The target was the bifunctional inhibitor/plant lipid transfer protein/seed storage helical domain-containing protein from Paniceae.

Target sequence: MKEITECWTPVMKMMPCAGFLTNASITEASSECCKGFKSVPDDGAAICYCHIGNGDIAKLLPGPLNFTRLYSLPKVCHDIVGLEAYAHCDPERAGVPPLTPPSPAPSSPAH

Starting nanobody, numbered sequentially along the chain: QVQLQESGGGLVQAGGSLRLSCATSTHLPSNYVMAWFRQAPGKEREFVAVLFLENGFTDYANSVKNRFTISRDNAKNTVYLQMNSLKPEDTAVYYCAAKPLGGNPFVFRYYANWGQGTQVTVSS

Predicted complex (target, then binder):
């Protein structure tokens, strides 16, 4: 199991939620939104829910974020993991990998 | 800055009920959330319940779900916590807090605006 080094890739999985989060005319979270939201913690990335719970994703969205809809997503999508993660996202406990696109993966400096 | 004042705490036997009140000094705008946290000795404040003023959405910590209900009387600038089926584990100082939307409403460090707290003691 690899330690997560960035949260961009996990968090981008929930971008099908962008309409629900930004457009008042979209009144329900779609199945694609909920599937993406529930998949964020896959592969050890549950800590990345903190960027969602703390509101960091607002800058990734095509319009103003509806915070009430954001914080309702765990309940709307029946995702107990997301709810528990939000409550543990104390900013002073650190350790959340950055929400920035990963660099292309040249590895190595050893040379 | 709005002032918050809790009341309604006290001593109650296990299985009993209490209703806590949190009065605000002014009417809060709809872009606010109000929450209850509690703090047992030696622990940090833990999330109990939240109410979103925009649309009435509520959520609860798993340890109190189905026993506690957060509600609001907008005409009185007051938020309540109805606590039923109380257990000794619910013994704590209960705090109400408020903040604008934005930032994590489930984490105590995102709140800067707190009441003074009210003690709830549940005897076995």
């Amino acid at each position: 199991m690899k330690e997560i080094t960035e949260c961009w890739t996990p968090v981008m999985k929930m971008m099908p939620c962008a309409g629900f989060l930004t457009n008042a005319s979209i009144t329900e979270a779609s199945s694609e939104c909920c599937k993406g939201f529930k998949s964020v913690p896959d592969d050890g990335a549950a800590i990345c829910y903190c960027h969602i719970g703390n509101g960091d994703i607002a800058k990734l969205l095509p319009g103003p974020l509806n915070f009430t809809r954001l914080y309702s997503l765990p309940k709307v999508c029946h995702d107990i993991v997301g709810l528990e993660a939000y409550a543990h996202c104390d900013p002073e406990r650190a350790g959340v990998p950055p929400l920035t696109p990963p660099s292309p993966a040249p590895s190595s400096p050893a040379h | 800055q709005v002032q918050l004042q809790e009341s309604g705490g006290g001593l109650v036997q296990a299985g009993g009920s209490l209703r806590l009140s949190c009065a605000t000094s002014t009417h809060l705008p709809s872009n606010y959330v109000m929450a209850w946290f509690r703090q047992a000795p030696g622990k940090e404040r833990e999330f109990v319940a939240v109410l979103f003023l925009e649309n009435g959405f509520t959520d609860y910590a798993n340890s109190v779900k189905n026993r506690f209900t957060i509600s609001r009387d907008n005409a009185k600038n007051t938020v309540y916590l109805q606590m039923n089926s109380l257990k000794p584990e619910d013994t704590a100082v209960y705090y109400c807090a408020a903040k604008p939307l934005g930032g994590n409403p489930f984490v105590f460090r995102y709140y800067a605006n707190w009441g003074q707290g009210t003690q709830v003691t549940v005897s076995s």

All structures and outcomes described here were computed rather than measured, and real binding may differ.

## Round 1: N104->E

All told, the N104->E variant was predicted to bind the target far more weakly than the starting design. In the binder's CDR3, N104 had rested against target G53 and N54 and formed hydrogen bonds with N54 and the backbone of Y86. With glutamate, the binder could not be placed reliably. A longer, charged side chain that cannot donate hydrogen bonds probably suited this site poorly. The starting design remained the baseline.

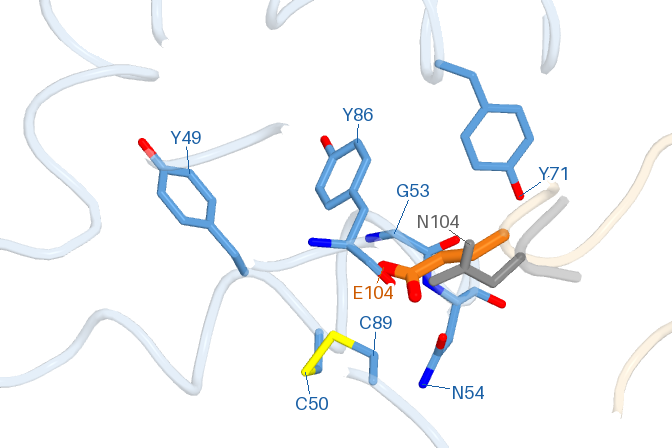
N104->E laid onto the earlier design's pose near target G53, N54 and Y86, with the old side chain gray, the new one orange and target residues blue. Here and below, any dashes link polar atoms that lie close in one sampled model; some don't hold up in repeat predictions, and the text doesn't count them.

## Round 2: F108->Y/Y110->T

After F108->Y/Y110->T in CDR3, the binder was expected to hold the target about as tightly as the baseline did. Binder F108 had only grazed target D90, and tyrosine found no lasting contact. Binder Y110 had hydrogen-bonded to target N54 and leaned on N54 and P91, whereas threonine merely brushed P91. Framework E44 also no longer lay near the like-charged target D90, which may have offset those losses. Neither mutation was kept.

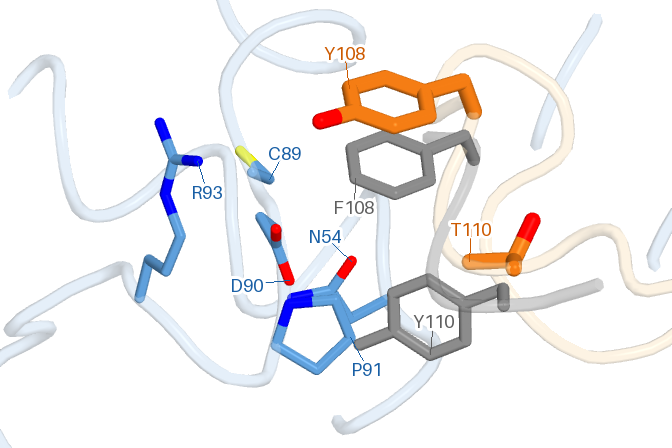
F108->Y/Y110->T with target N54, D90 and P91.

## Round 3: E54->S/G103->A

According to the prediction, E54->S/G103->A made the binder no better or worse at holding the target. In CDR2, serine preserved the hydrogen bond that E54 had made to target T68. In CDR3, the backbone hydrogen bond from position 103 to target Y71 disappeared, but neighbouring G102 formed one instead, apparently compensating. The baseline was unchanged.

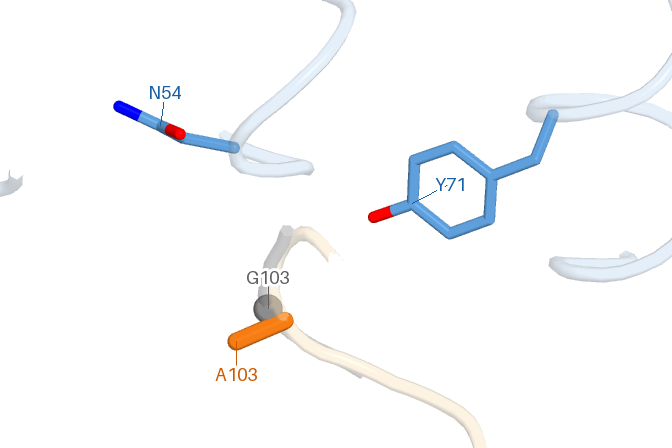
G103->A with target N54 and Y71.

## Round 4: G102->T

Overall, the G102->T variant was computed to bind more strongly than the baseline. This CDR3 glycine had scarcely reached target F67, while threonine packed against it, and binder L101 gained contact with target Y71. A small branched side chain plausibly improved the fit against these aromatic residues and may also have restrained the loop. The variant became the baseline.

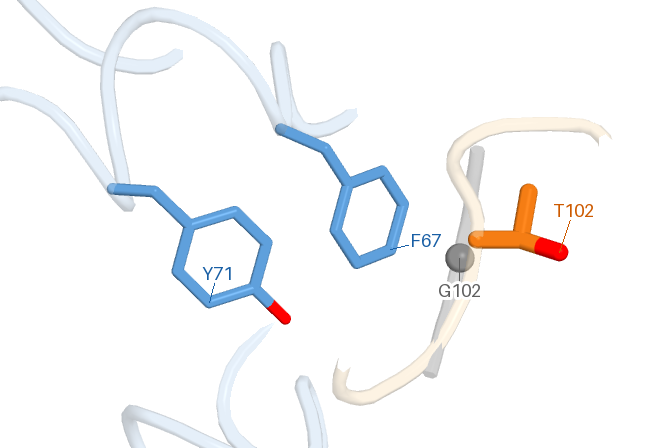
G102->T with target F67 and Y71.

## Round 5: N31->D

With N31->D, the binder's predicted hold was about as tight as the baseline's. Neither asparagine nor aspartate at this CDR1 position made persistent contact with the target, so the added charge presumably had little to act on. The mutation was not carried forward.

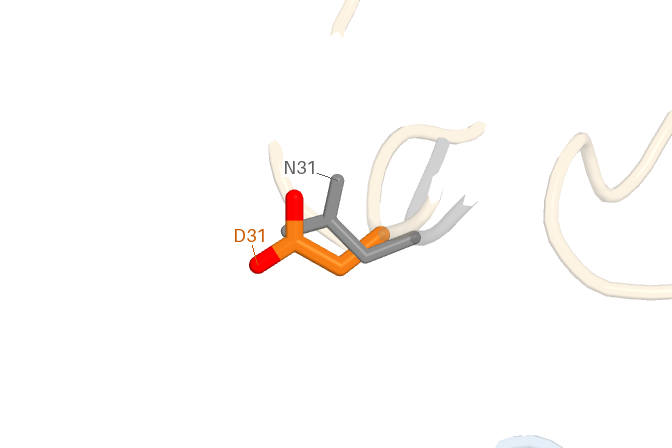
N31->D, with no target residue close enough to be drawn.

## Round 6: F57->L/N104->Q

In the prediction, F57->L/N104->Q made the binder worse at holding the target. In CDR2, F57 had lain against target K75, which leucine only skimmed. Binder Q104 stayed against target G53 and N54, but the hydrogen bonds to N54 and Y86 gave way to bonds with G53, Y71 and C89. Binder T102 also lost its packing on target F67, as did framework N62 on target E84. The longer amide may have displaced the loop, although the mutations were not tested separately. Both were discarded.

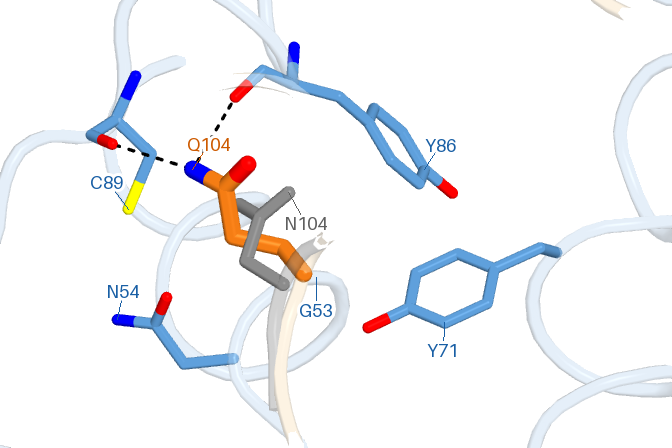
N104->Q with target G53, N54, Y71, Y86 and C89.

## Round 7: F57->D

On balance, the F57->D variant was predicted to bind the target more strongly. Aspartate gave up the ring's packing against target K75 and made only glancing contact with S72 and K75, so the contacts did not explain the gain. A negative charge near the lysine could have helped, but no salt bridge appeared. D57 joined T102 in the baseline.

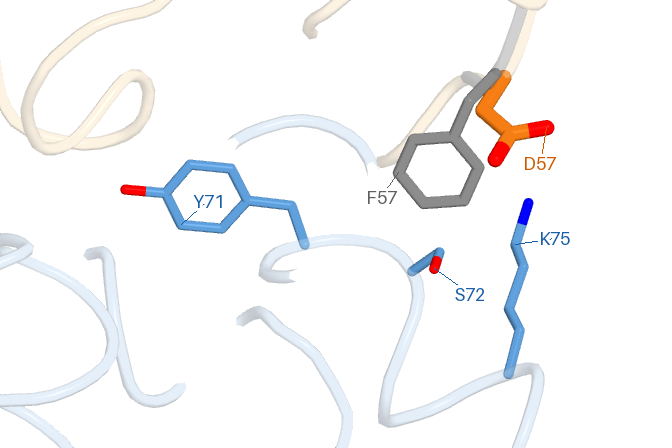
F57->D with target Y71, S72 and K75.

## Round 8: N55->H/N104->T

After N55->H/N104->T, the modelled binder held the target far more loosely than the baseline did. Histidine in CDR2, like the asparagine before it, hardly met target T68. Binder T104 engaged target Y71 through packing and a backbone hydrogen bond, but lacked asparagine's links to G53, N54 and Y86. Packing by binder V107 on target C89, Y110 on N54 and N62 on E84 was also lost. This pattern pointed to position 104 as the likelier cause without isolating it. The baseline stood.

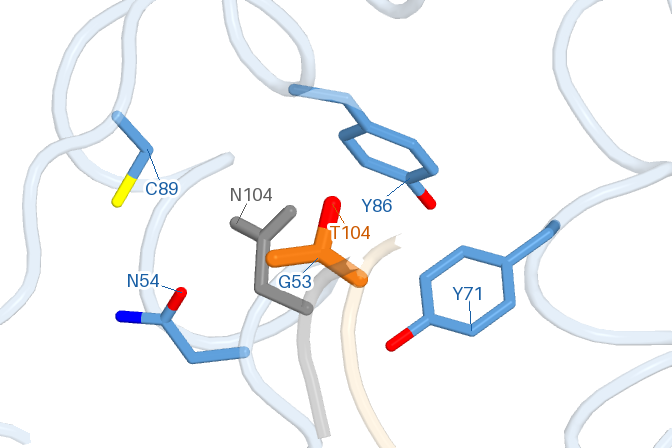
N104->T with target G53, N54, Y71 and Y86.

## Round 9: P105->I

According to the prediction, P105->I left the binder worse at holding the target. Both proline and isoleucine at this CDR3 position sat against target Y71, so the contacts offered no explanation. Proline restricts the backbone and may have helped to orient the adjacent N104 and F106. It was retained.

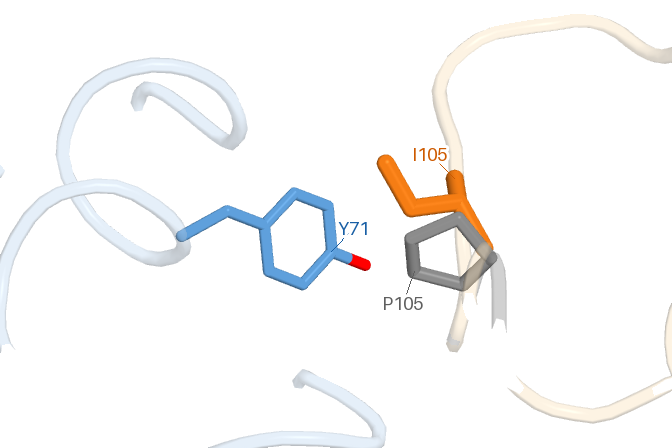
P105->I with target Y71.

## Round 10: D57->L

All told, the D57->L variant was expected to bind much as the baseline did. Leucine packed against target K75, which aspartate had only brushed, yet brought no clear benefit. Since a neutral residue served about as well, the earlier gain at binder position 57 may have owed more to removing phenylalanine than to adding charge. D57 stayed in the baseline.

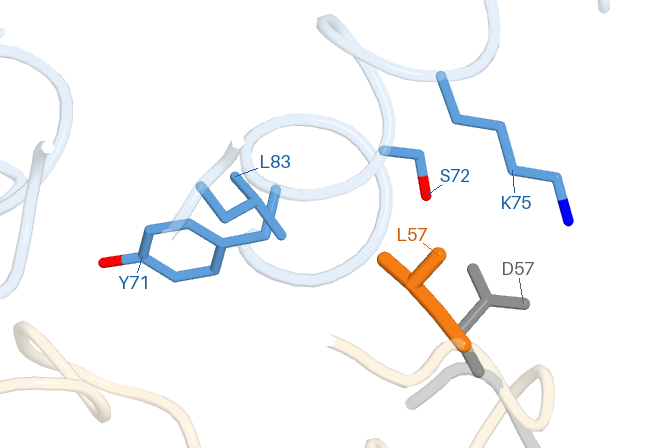
D57->L with target Y71, S72, K75 and L83.

## Round 11: D57->Q/F106->Y

Following D57->Q/F106->Y, the binder was predicted to grip the target more tightly than the baseline did. Glutamine reached further than aspartate, hydrogen-bonding to the backbone of target Y71 and lying against K75. In CDR3, tyrosine kept phenylalanine's place among target Y71, L83, Y86 and A87, a largely hydrophobic patch suited to an aromatic ring. The new contacts belonged to Q57, but either mutation could have supplied the gain. Both entered the baseline.

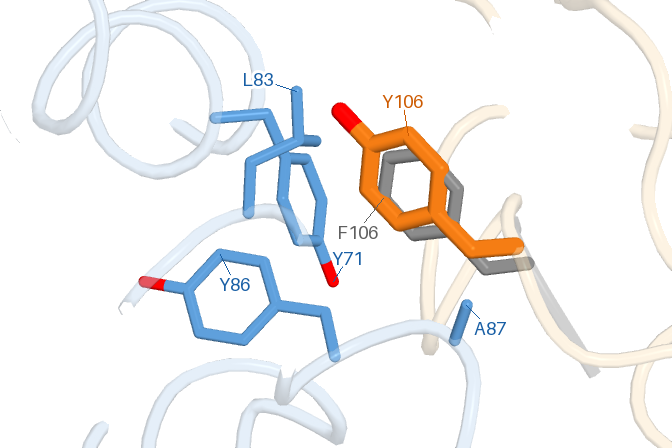
F106->Y with target Y71, L83, Y86 and A87.

## Round 12: T102->V

As modelled, T102->V made the binder neither better nor worse at holding the target. Valine has nearly the shape of threonine and likewise rested on target F67. This suggested that the small branched shape mattered more at binder position 102 than the hydroxyl group. T102 was kept.

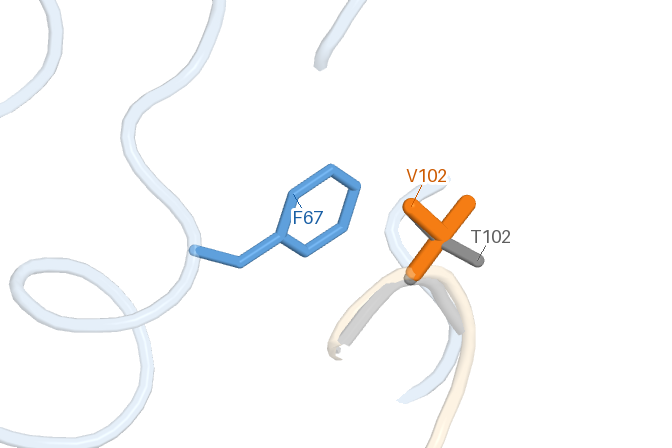
T102->V with target F67.

## Round 13: Q57->F/N104->F

Taken as a whole, the Q57->F/N104->F variant was computed to bind far more weakly. Binder F57 lay against target S72 and K75 but lost the hydrogen bond to Y71. Binder F104 touched target G53, Y71, L83, Y86 and C89, at the cost of asparagine's hydrogen bonds. The salt bridge between binder D59 and target K75 also disappeared. Broad hydrophobic contact apparently could not replace these polar interactions, though each mutation's share was unresolved. Neither was adopted.

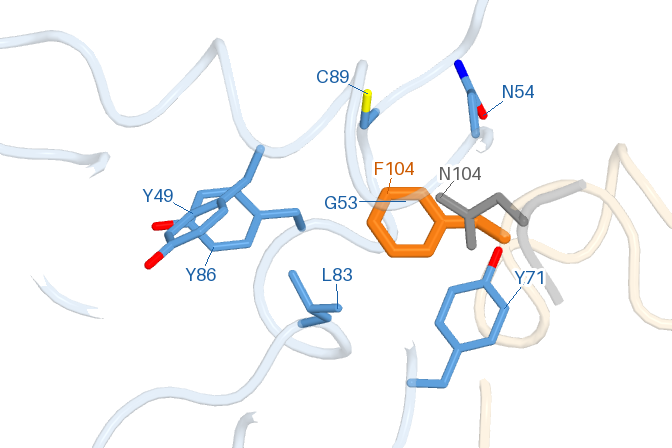
N104->F with target G53, N54, Y71, L83, Y86 and C89.

## Round 14: F52->I/N104->S

After F52->I/N104->S, the predicted hold on the target was much looser than the baseline's. In CDR2, F52 had pressed against target Y71, whereas isoleucine scarcely reached T68 or Y71. Binder S104 made only a backbone hydrogen bond to target Y71, its side chain probably too short to bridge N54 and Y86. Binder Q57, T58 and D59 all lost their interactions with target K75. With both loops disturbed, either mutation could have contributed, and the pair was set aside.

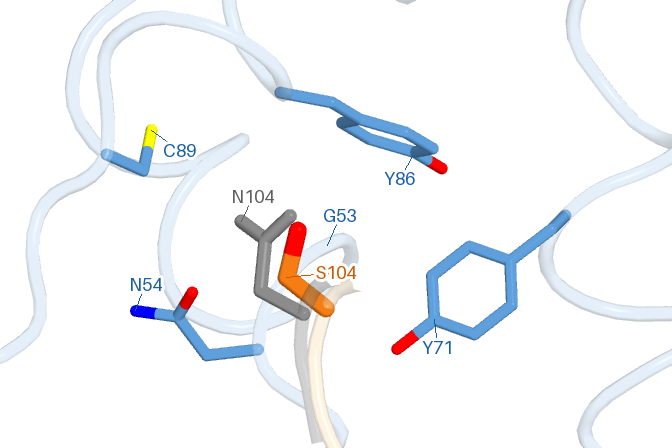
N104->S with target G53, N54, Y71 and Y86.

## Round 15: F52->G/Y106->T

The prediction indicated that F52->G/Y106->T made the binder far worse at holding the target. Both binder rings had contacted target Y71, and Y106 had also covered L83, Y86 and A87. No dependable bound arrangement emerged, so the new contacts were unknown. Removing so much aromatic surface at once probably hollowed out the interface. The baseline was retained.

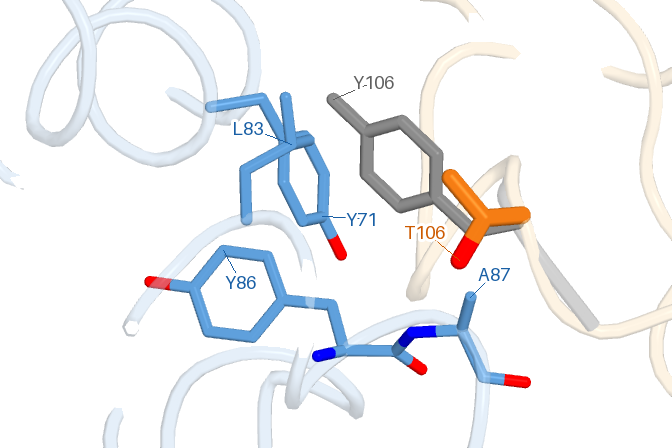
Y106->T laid onto the earlier design's pose, with target Y71, L83, Y86 and A87.

## Round 16: F52->Y/R109->F

Overall, the F52->Y/R109->F variant was predicted to bind more weakly. Binder Y52 maintained the contact with target Y71. In CDR3, R109 had formed salt bridges with D90 and E92 in a target loop, while phenylalanine simply lay against P91 and E92. Binder N55 and Q57 also lost their packing on target T68 and K75, respectively. The missing charge pairing was a plausible cause, although Y52 could not be excluded. Neither mutation was kept.

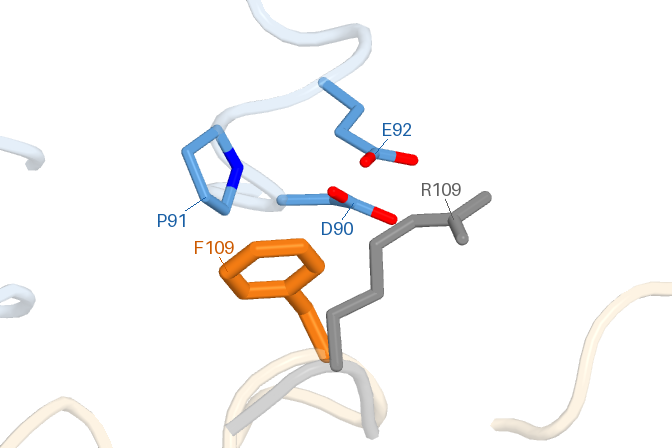
R109->F with target D90, P91 and E92.

## Round 17: R109->K

With R109->K, the binder was expected to hold the target more loosely than the baseline did. Lysine kept the salt bridge to target D90 and leaned on P91, but no longer paired with E92. Packing by binder Q57 on target K75 and by V107 on C89 also lapsed. Positive charge alone thus seemed insufficient, perhaps because arginine's longer reach and broad guanidinium group were needed to span the acidic residues. R109 remained.

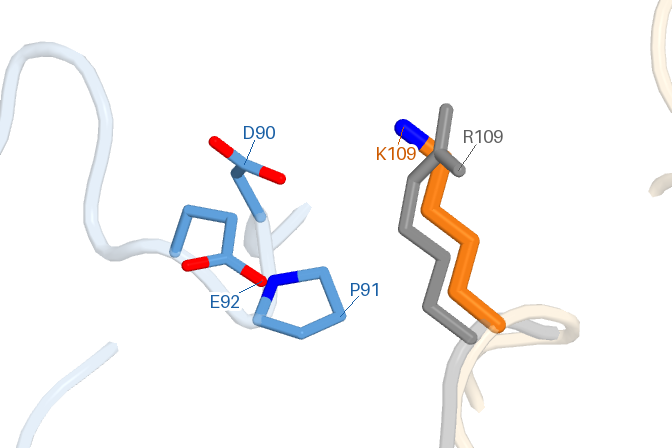
R109->K with target D90, P91 and E92.

## Round 18: D59->E

According to the prediction, D59->E weakened the binder's hold on the target. In CDR2, D59 had formed a salt bridge with target K75 and rested against L83, whereas glutamate only grazed Y71. Binder T58 lost its backbone hydrogen bond to target K75, and binder N55 and Q57 lost their packing. As the charge was unchanged, the extra methylene probably misplaced the carboxylate and unsettled its neighbours. The mutation was dropped.

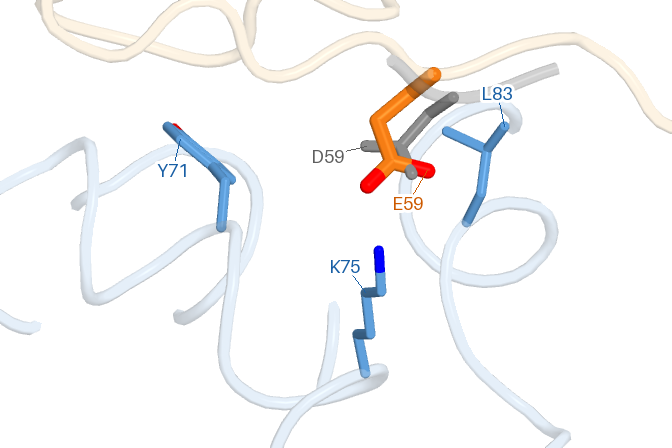
D59->E with target Y71, K75 and L83.

## Round 19: T102->F/G103->F

All told, the T102->F/G103->F variant was predicted to bind far more weakly. Binder T102 had sat against target F67, and the G103 backbone had hydrogen-bonded to target Y71. The variant could not be positioned with any certainty. Adjacent bulky rings may have crowded the interface or prevented CDR3 from adopting its shape. The baseline was unchanged.

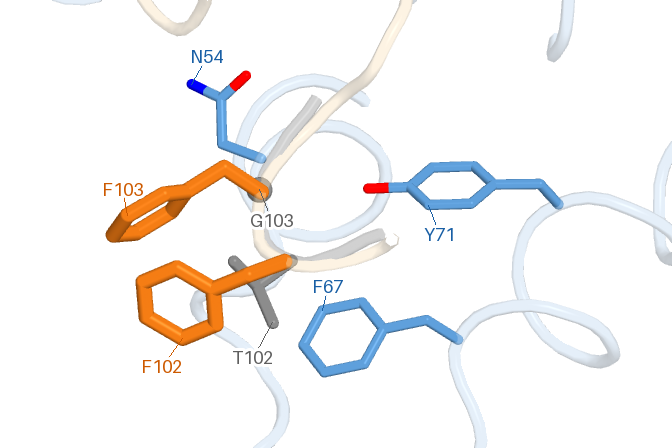
T102->F/G103->F laid onto the earlier design's pose, with target N54, F67 and Y71.

## The resulting design

The best design was the baseline established in round 11, which differed from the start by F57->Q/G102->T/F106->Y. It was predicted to bind far more strongly than the starting nanobody, and its interface was modelled with confidence.

Final sequence: QVQLQESGGGLVQAGGSLRLSCATSTHLPSNYVMAWFRQAPGKEREFVAVLFLENGQTDYANSVKNRFTISRDNAKNTVYLQMNSLKPEDTAVYYCAAKPLTGNPYVFRYYANWGQGTQVTVSS

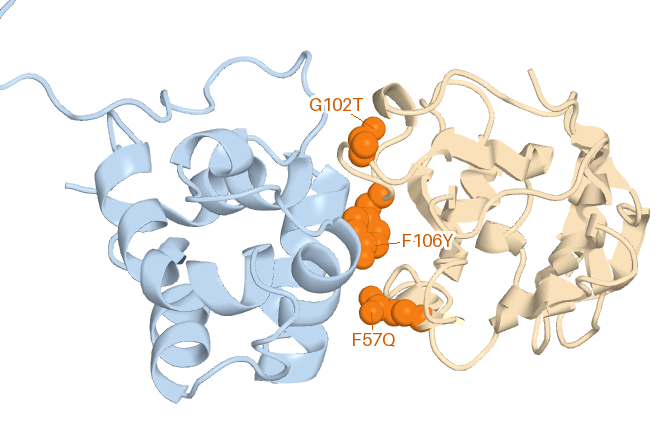
The whole final complex, with the target pale blue, the binder pale orange and the side chains that differ from the start as orange spheres.

The predictions favoured a binder that surrounded target Y71 with packing and flanked it with closely fitted polar contacts. In CDR3, this meant a small branched residue at 102 against target F67, proline at 105 against Y71, and an aromatic ring at 106 among Y71, L83, Y86 and A87. Asparagine was preferred at binder position 104, bridging target N54 and the Y86 backbone, and arginine at 109, pairing with target D90 and E92. In CDR2, the favoured designs kept an aromatic ring at 52 against target Y71 and aspartate at 59 opposite K75. Binder position 57 was more permissive, accepting aspartate, leucine or, alongside Y106, glutamine.

The predictions argued most consistently against replacing binder N104, since every variant that did so fared worse, although only glutamate was tested alone. They also disfavoured exchanging P105 for isoleucine, removing the rings at 52 and 106 together, and placing bulky rings at both 102 and 103. Even D59->E and R109->K weakened predicted binding, suggesting that the salt bridges to this target depended on side-chain length and shape as well as charge.